# Nanobody design against a Noviherbaspirillum CesT family chaperone

Target, a CesT family type III secretion system chaperone: MTETEFKNLCRQLSQSLGQADCESLGTSGRVQIDGIDLALFFDEQDSPDVLYCYVDMGPIPEESRLSAWEQLLVMNLLSGAKTNGVYSLDPASGHGLFVVHFMLPEKIEPETLAAAFRIYAQQAKAFQASLQEDADGGGMAGAAVSERAQFFNGMA

Starting nanobody, numbered sequentially like the target: QVQLQESGGGLVQAGGSLRLSCTTSGLLHLLSEISWFRQAPGEEREFVGAIIIVSGSTDYADSVKGRFTISRDNAKNTFYLQMNSLKTEDTAVYYCAALSPFGKSSEDDYAYWGQGTQVTVSS

In silico complex, binder last:
């Protein structure tokens, strides 16, 4: 893929994603879908046949860091052939990261990429929601225990 | 990991020109942007300009617009800061820095920094 073909692909992707500005993706390499940041990397000289896609899975709270890291590793085991990406960490920010490499990107229909990007955004939202539920899990588990205690005390 | 090394600093007369280089090593696809900062003695570090790797698009601080140009040597993973019409106010240590894919353009978000190169503009 050439640099010109990359910019054309970005315009078509922006159109398929319903973006008002169809030039900014090819200029910045960044797009936001449903509040989720995605970044594209392409370099004709370095990797002419690869489009790199990065999905920001969001910040990982320190108190749930080990469980969140474990979850990312397990998600790699369970992701299967339906995704060609890996879950990782951004070493600069500590955010969770999903990395996808698209080979021969000029042969992929822009609508197919747009649909994939929407799926990645939804997966990132689900991961963020699971981190919030885990952070609240002590409170949720505490509330559930309290309800059971009240139930048993009422029976007595 | 990514490493950055600046070169090309030195002494130049006001009105002159100088070209700085920032050579990158490591995985380029881990970077979104190469930026130049400068710091004069006793001053805070200030943004000079940036190039977005994926597009080659550039942005510059108002103080250097029209005089400084950022470019890339595609064959060598080297980024240049061409400084023309230099003024004594441009005297500083110049740093190149790099953003990760989701780094915001604040100084705290630059993951990688060079060691700096001194530029001195004499009157």
């Amino acid at each position: 893929m050439t640099e010109t073909e990359f910019k054309n692909l970005c315009r078509q992707l922006s159109q398929s994603l319903g973006q008002a500005d169809c030039e900014s993706l090819g200029t910045s390499g960044r797009v936001q879908i449903d509040g989720i940041d995605l970044a594209l990397f392409f370099d004709e000289q370095d990797s002419p046949d690869v489009l790199y896609c990065y999905v920001d899975m969001g910040p990982i709270p320190e108190e749930s860091r080990l469980s969140a890291w474990e979850q990312l590793l397990v998600m790699n085991l369970l992701s299967g052939a339906k995704t060609n990406g890996v879950y990782s960490l951004d070493p600069a920010s500590g955010h969770g990261l999903f990395v996808v490499h698209f080979m021969l990107p000029e042969k992929i229909e822009p609508e197919t990429l747009a649909a994939a990007f929407r799926i990645y955004a939804q997966q990132a939202k689900a991961f963020q929601a699971s981190l919030q539920e885990d952070a609240d899990g002590g409170g949720m588990a505490g509330a559930a225990v309290s309800e059971r205690a009240q139930f048993f005390n009422g029976m007595a | 990991q990514v490493q950055l090394q600046e070169s090309g600093g030195g002494l130049v007369q006001a009105g002159g020109s100088l070209r700085l280089s920032c050579t990158t090593s490591g995985l380029l696809h881990l970077l979104s942007e190469i930026s130049w900062f400068r710091q004069a003695p006793g001053e805070e570090r200030e943004f000079v300009g940036a190039i977005i790797i994926v597009s080659g698009s550039t942005d510059y601080a108002d103080s250097v617009k029209g005089r400084f140009t950022i470019s890339r040597d595609n064959a060598k993973n080297t980024f240049y800061l061409q400084m023309n019409s230099l003024k004594t106010e441009d005297t500083a240590v110049y740093y190149c820095a790099a953003l990760s894919p989701f780094g915001k353009s604040s100084e705290d978000d630059y993951a990688y920094w060079g060691q700096g190169t001194q530029v001195t503009v004499s009157s």

All structures and binding outcomes here are computed predictions, not measurements.

## CDR1, CDR2 and their surroundings

In trial 1, methionine in place of Leu30 with glycine in place of Ser55 appears inconsequential for predicted binding. Ser55 hydrogen-bonds to the backbone of target Thr27, whereas glycine only brushes target Lys7 and Gly26. Met30, like leucine, stays peripheral. Binder His29 gains a hydrogen bond to target Tyr54, which may offset the loss. Neither change is kept.

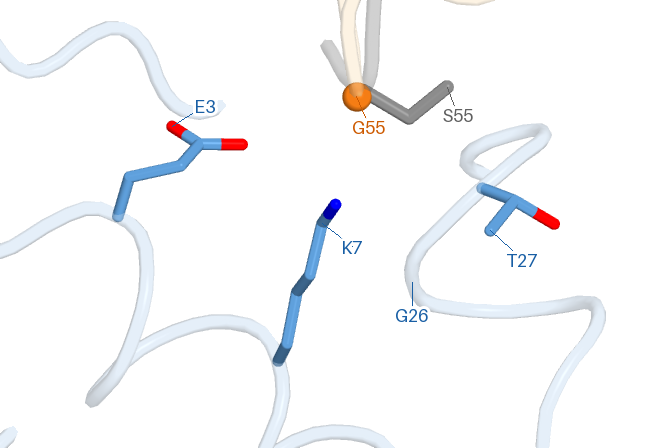
Glycine in place of Ser55 near target Gly26 and Thr27, with the old side chain gray, the new orange and the target blue. In every panel, a dashed line is a polar contact in that particular model; the text follows the consensus of the predictions, so the two can differ.

According to the prediction, trial 2's variant, with isoleucine in place of Val54, binds better than the parent sequence. Both residues contact target Phe6 and Phe41, but isoleucine trades Phe42 for Thr27 and Ser28, and the extra His29 hydrogen bond appears again. The added carbon probably fills this partly aromatic site better. Ile54 joins the parent sequence.

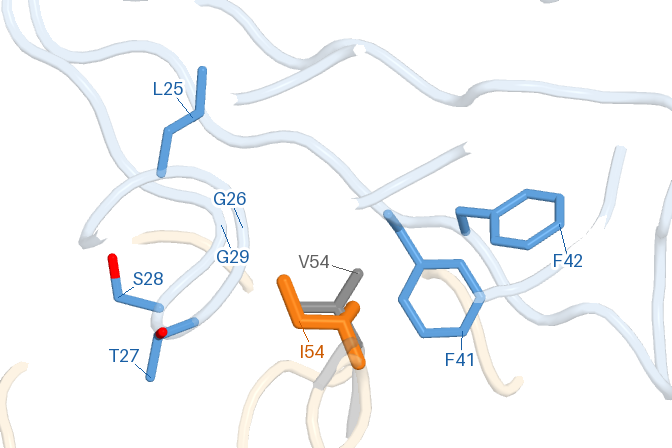
Isoleucine in place of Val54, with target Thr27, Ser28, Phe41 and Phe42.

Carrying isoleucine in place of both Leu28 and Leu30, the trial 3 binder is predicted to bind far worse. Leu28 rests against target Phe41, while Leu30 only grazes target Tyr54. The variant cannot be placed reliably, so contacts offer no explanation, though branching next to the backbone may distort CDR1.

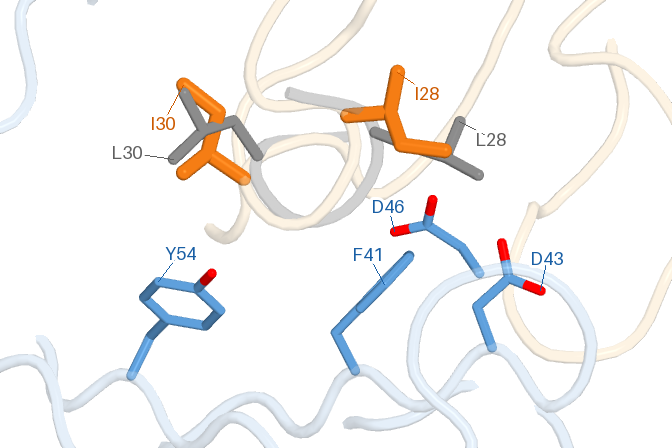
Isoleucine in place of Leu28 and Leu30, with target Phe41 and Tyr54.

In trial 4, aspartate in place of Ser32 with isoleucine in place of Gly103 shifts predicted binding very unfavorably. Asp32 turns serine's hydrogen bond with target Arg30 into a salt bridge. Ile103, however, meets target Ala92 and Ser93 and loses glycine's backbone bond to Arg30. Binder Leu28, His29 and Ile52 also lose contacts, suggesting a displacement that the new charge pair cannot repay.

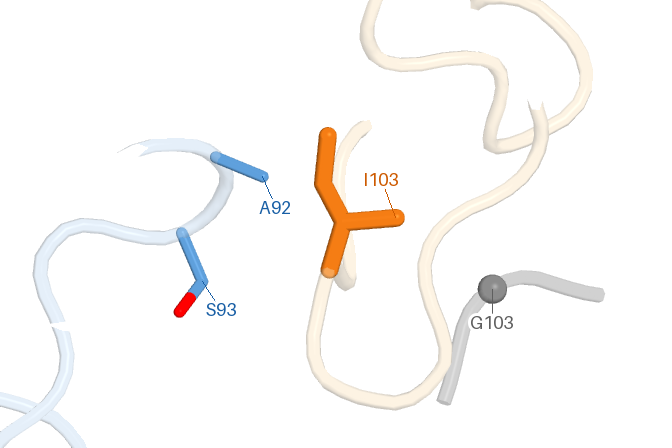
Isoleucine in place of Gly103 near target Ala92 and Ser93, with the old binder laid onto the new pose.

In trial 5, methionine in place of His29 with asparagine in place of Ile52 appears highly detrimental to predicted binding. His29 lies against target Phe41 and Tyr52 and hydrogen-bonds to target Tyr54, while Ile52 touches target Ser28. No dependable pose emerges. Losing a polar ring among aromatic residues could be responsible, but so could the change at 52.

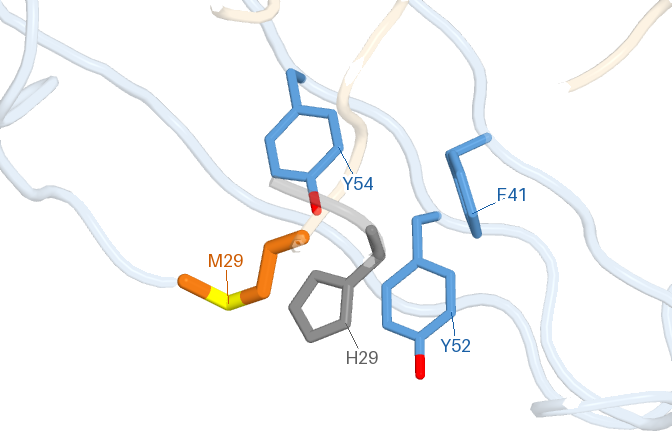
Methionine in place of His29, laid onto the earlier pose, with target Phe41, Tyr52 and Tyr54.

## CDR3 and the loops beside it

According to the prediction, trial 6's variant, with threonine in place of Ser100 and asparagine in place of Phe102, binds far worse. Ser100 makes only glancing contacts, but Phe102 nestles among target residues 37–39, 54–56 and Leu97. The variant's pose is unresolved. A small amide plausibly suits this largely nonpolar site poorly, although the two changes are not separated.

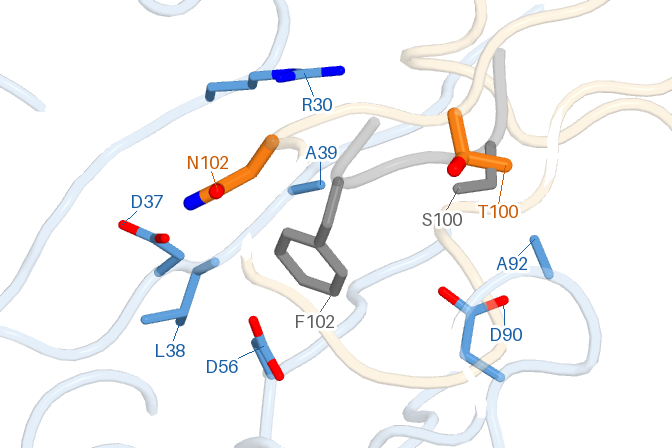
Asparagine in place of Phe102 and threonine in place of Ser100, laid onto the earlier pose, with target Arg30, Leu38, Ala39 and Asp90.

Carrying only tryptophan in place of Gly103, the trial 7 binder is expected to bind far worse. Glycine's backbone hydrogen-bonds to target Arg30, and with tryptophan the model settles on no clear arrangement. The loop may need glycine's small size or backbone freedom here.

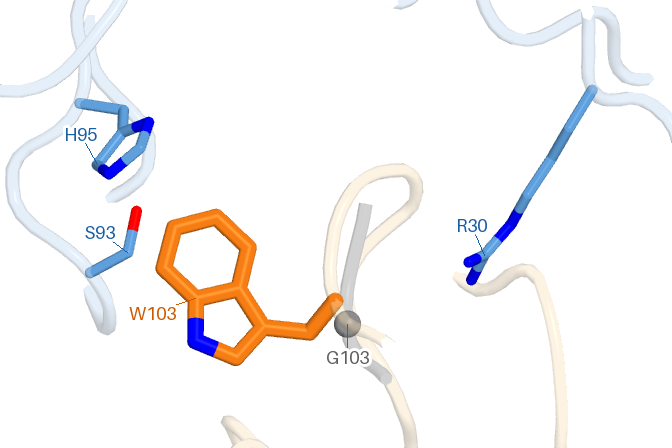
Tryptophan in place of Gly103, with target Arg30, Ser93 and His95.

In trial 8, lysine in place of Ile54 with tyrosine in place of Pro101 shifts predicted binding very unfavorably. Lys54 still reaches target Phe6 but loses Phe41, bringing a charge to a site that suited isoleucine. Tyr101 hydrogen-bonds to the backbone of target Ser28, but gives up proline's backbone bond to target Arg30 and its contact with target Tyr54. Either change could be costly.

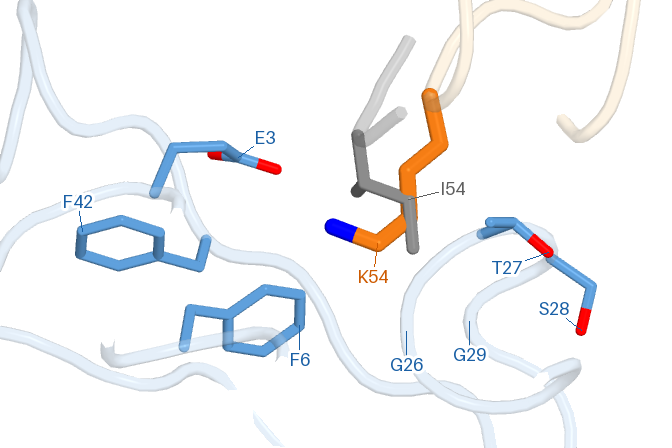
Lysine in place of Ile54, with target Phe6, Thr27, Ser28 and Gly29.

In trial 9, tyrosine in place of His29 appears highly detrimental to predicted binding. Histidine's contacts with target Phe41, Tyr52 and Tyr54 give way to an uncertain pose. A ring alone is evidently not enough; together with trial 5, this suggests that histidine's size and hydrogen bonding both matter.

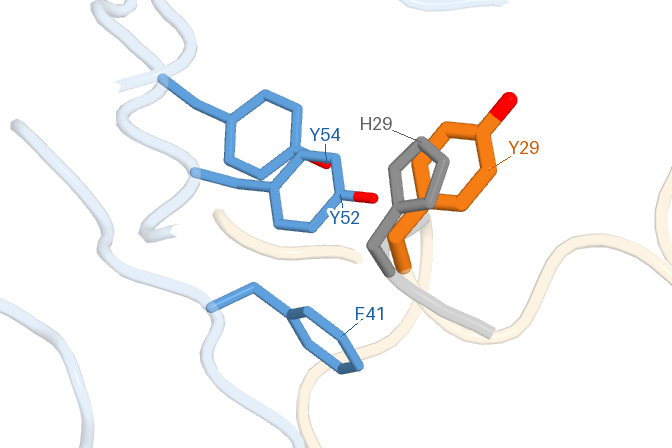
Tyrosine in place of His29, with target Phe41, Tyr52 and Tyr54.

According to the prediction, trial 10's variant, with phenylalanine in place of Leu28 and aspartate in place of Ser100, binds worse. Phe28 keeps leucine's contact with target Phe41. Asp100, however, brings a negative charge close to target Asp90, which serine only skims. Repulsion is a likely cause, though it is not tested alone.

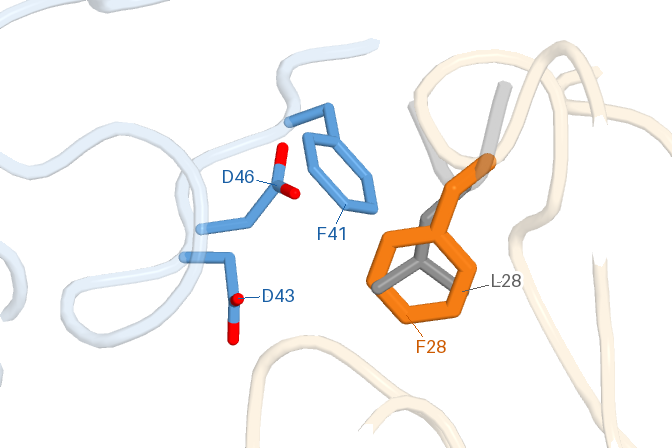
Phenylalanine in place of Leu28, with target Phe41, Asp43 and Asp46.

## CDR2 and the target's helices

Carrying arginine in place of Gly56 and valine in place of Ser57, the trial 11 binder is predicted to bind better. Gly56 has no lasting partner, whereas arginine forms a salt bridge with target Glu3. Valine turns serine's light touch on target Thr27 into close packing. Either or both may account for the gain, despite Ile54 losing target Ser28, and both enter the parent sequence.

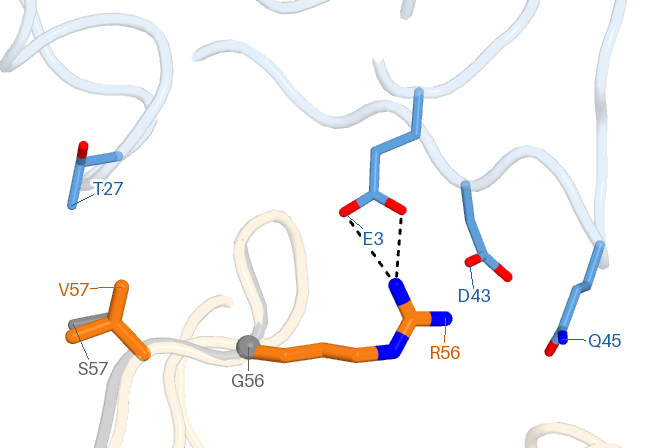
Arginine in place of Gly56 and valine in place of Ser57, with target Glu3 and Thr27.

## CDR3 from base to tip

In trial 12, leucine in place of Tyr112 shifts predicted binding unfavorably. Tyrosine just reaches target Pro91 and Ala92, while leucine makes no steady contact, and binder His29 loses its extra hydrogen bond. So marginal a contact hardly explains the drop; the ring may also support the nanobody's loops.

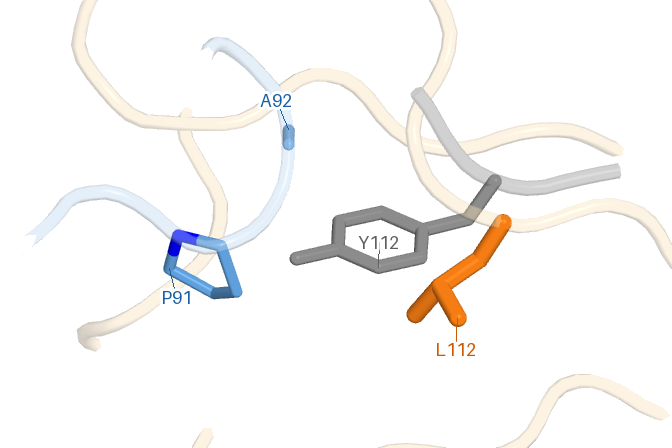
Leucine in place of Tyr112, with target Pro91 and Ala92.

In trial 13, leucine in place of Phe102 appears beneficial to predicted binding. Leucine keeps phenylalanine's contacts with target Asp37, Leu38, Ala39, Tyr54 and Asp56, but not Val55 or Leu97. Binder Lys104 gains a salt bridge with Asp37, so a smaller, still hydrophobic side chain may let the loop sit better. Leu102 is carried forward.

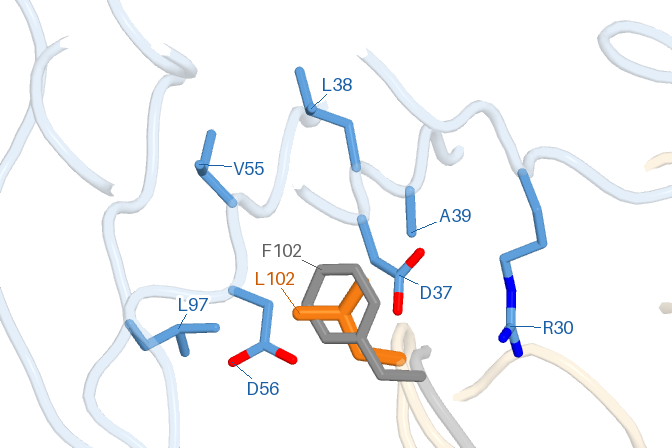
Leucine in place of Phe102, with target Asp37, Leu38, Ala39 and Asp56.

According to the prediction, trial 14's variant, with leucine in place of Pro101, binds far worse. Leucine keeps proline's contacts with target Arg30 and Tyr54 and adds Ala39. However, binder His29 loses its backbone bond to that tyrosine, and Leu102 loses touch with it. Proline's rigidity may keep the loop in register, which would also fit trial 8.

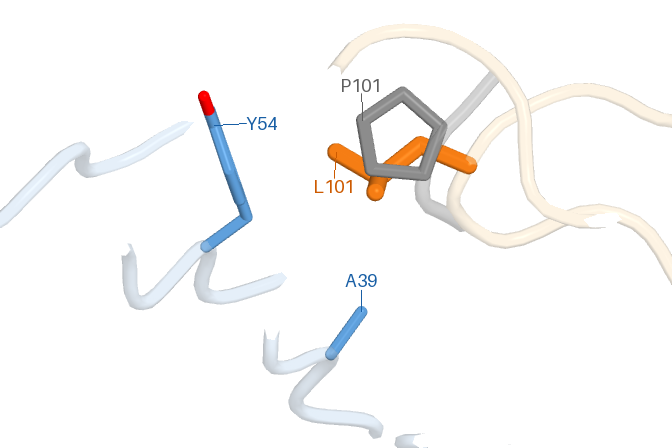
Leucine in place of Pro101, with target Ala39 and Tyr54.

Carrying tyrosine in place of Gly103, the trial 15 binder is predicted to bind worse. Its backbone still bonds to target Arg30, but binder Ser32 and Pro101 no longer do. As with isoleucine and tryptophan, a bulky side chain here seems to disturb its surroundings.

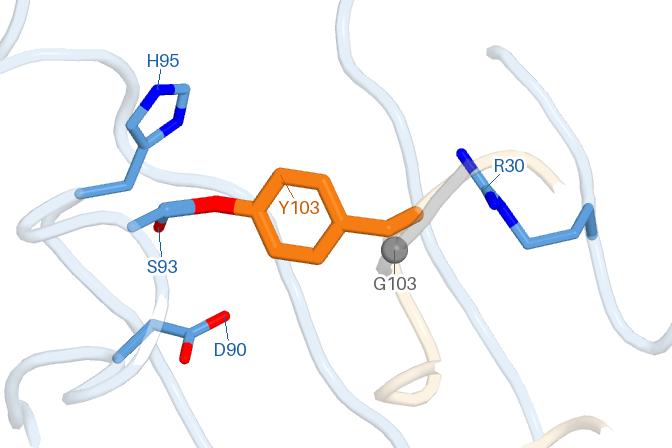
Tyrosine in place of Gly103, with target Arg30, Asp90, Ser93 and His95.

## The resulting interface

The best design, from trial 13, carries Ile54, Arg56, Val57 and Leu102. It has a confidently modelled interface and is predicted to bind far better than the starting nanobody.

Its sequence: QVQLQESGGGLVQAGGSLRLSCTTSGLLHLLSEISWFRQAPGEEREFVGAIIIISRVTDYADSVKGRFTISRDNAKNTFYLQMNSLKTEDTAVYYCAALSPLGKSSEDDYAYWGQGTQVTVSS

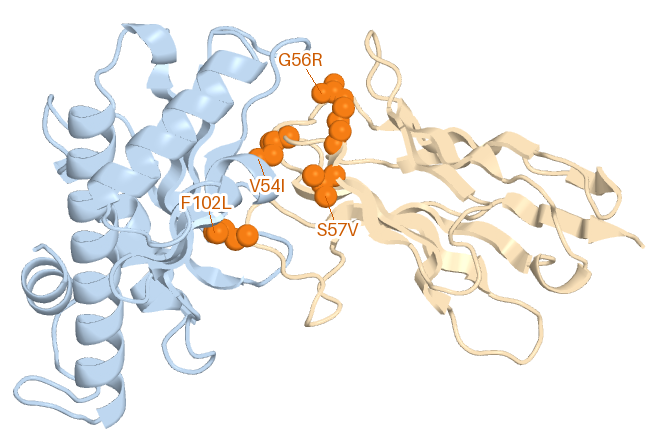
The final complex, with the target pale blue, the binder pale orange and the changed side chains as orange spheres.

Around target Phe6, Phe41, Tyr52 and Tyr54, the predictions favor aliphatic binder residues at 28, 53 and 54, with histidine at 29. CDR3 fares best with leucine at 102, against the target's strands, flanked by Pro101 and Gly103, which join Ser32 in hydrogen-bonding to target Arg30. At the edges, the favored design sets binder Arg56, Arg72 and Lys104 against target Glu3, Asp43 and Asp37 respectively, and Val57 against target Thr27.

The predictions argue against bulk at binder position 103 and against replacing His29, Pro101 or Tyr112. On the weaker evidence of paired changes, they also disfavor lysine at 54, asparagine at 102 and a negative charge at 100, next to target Asp90.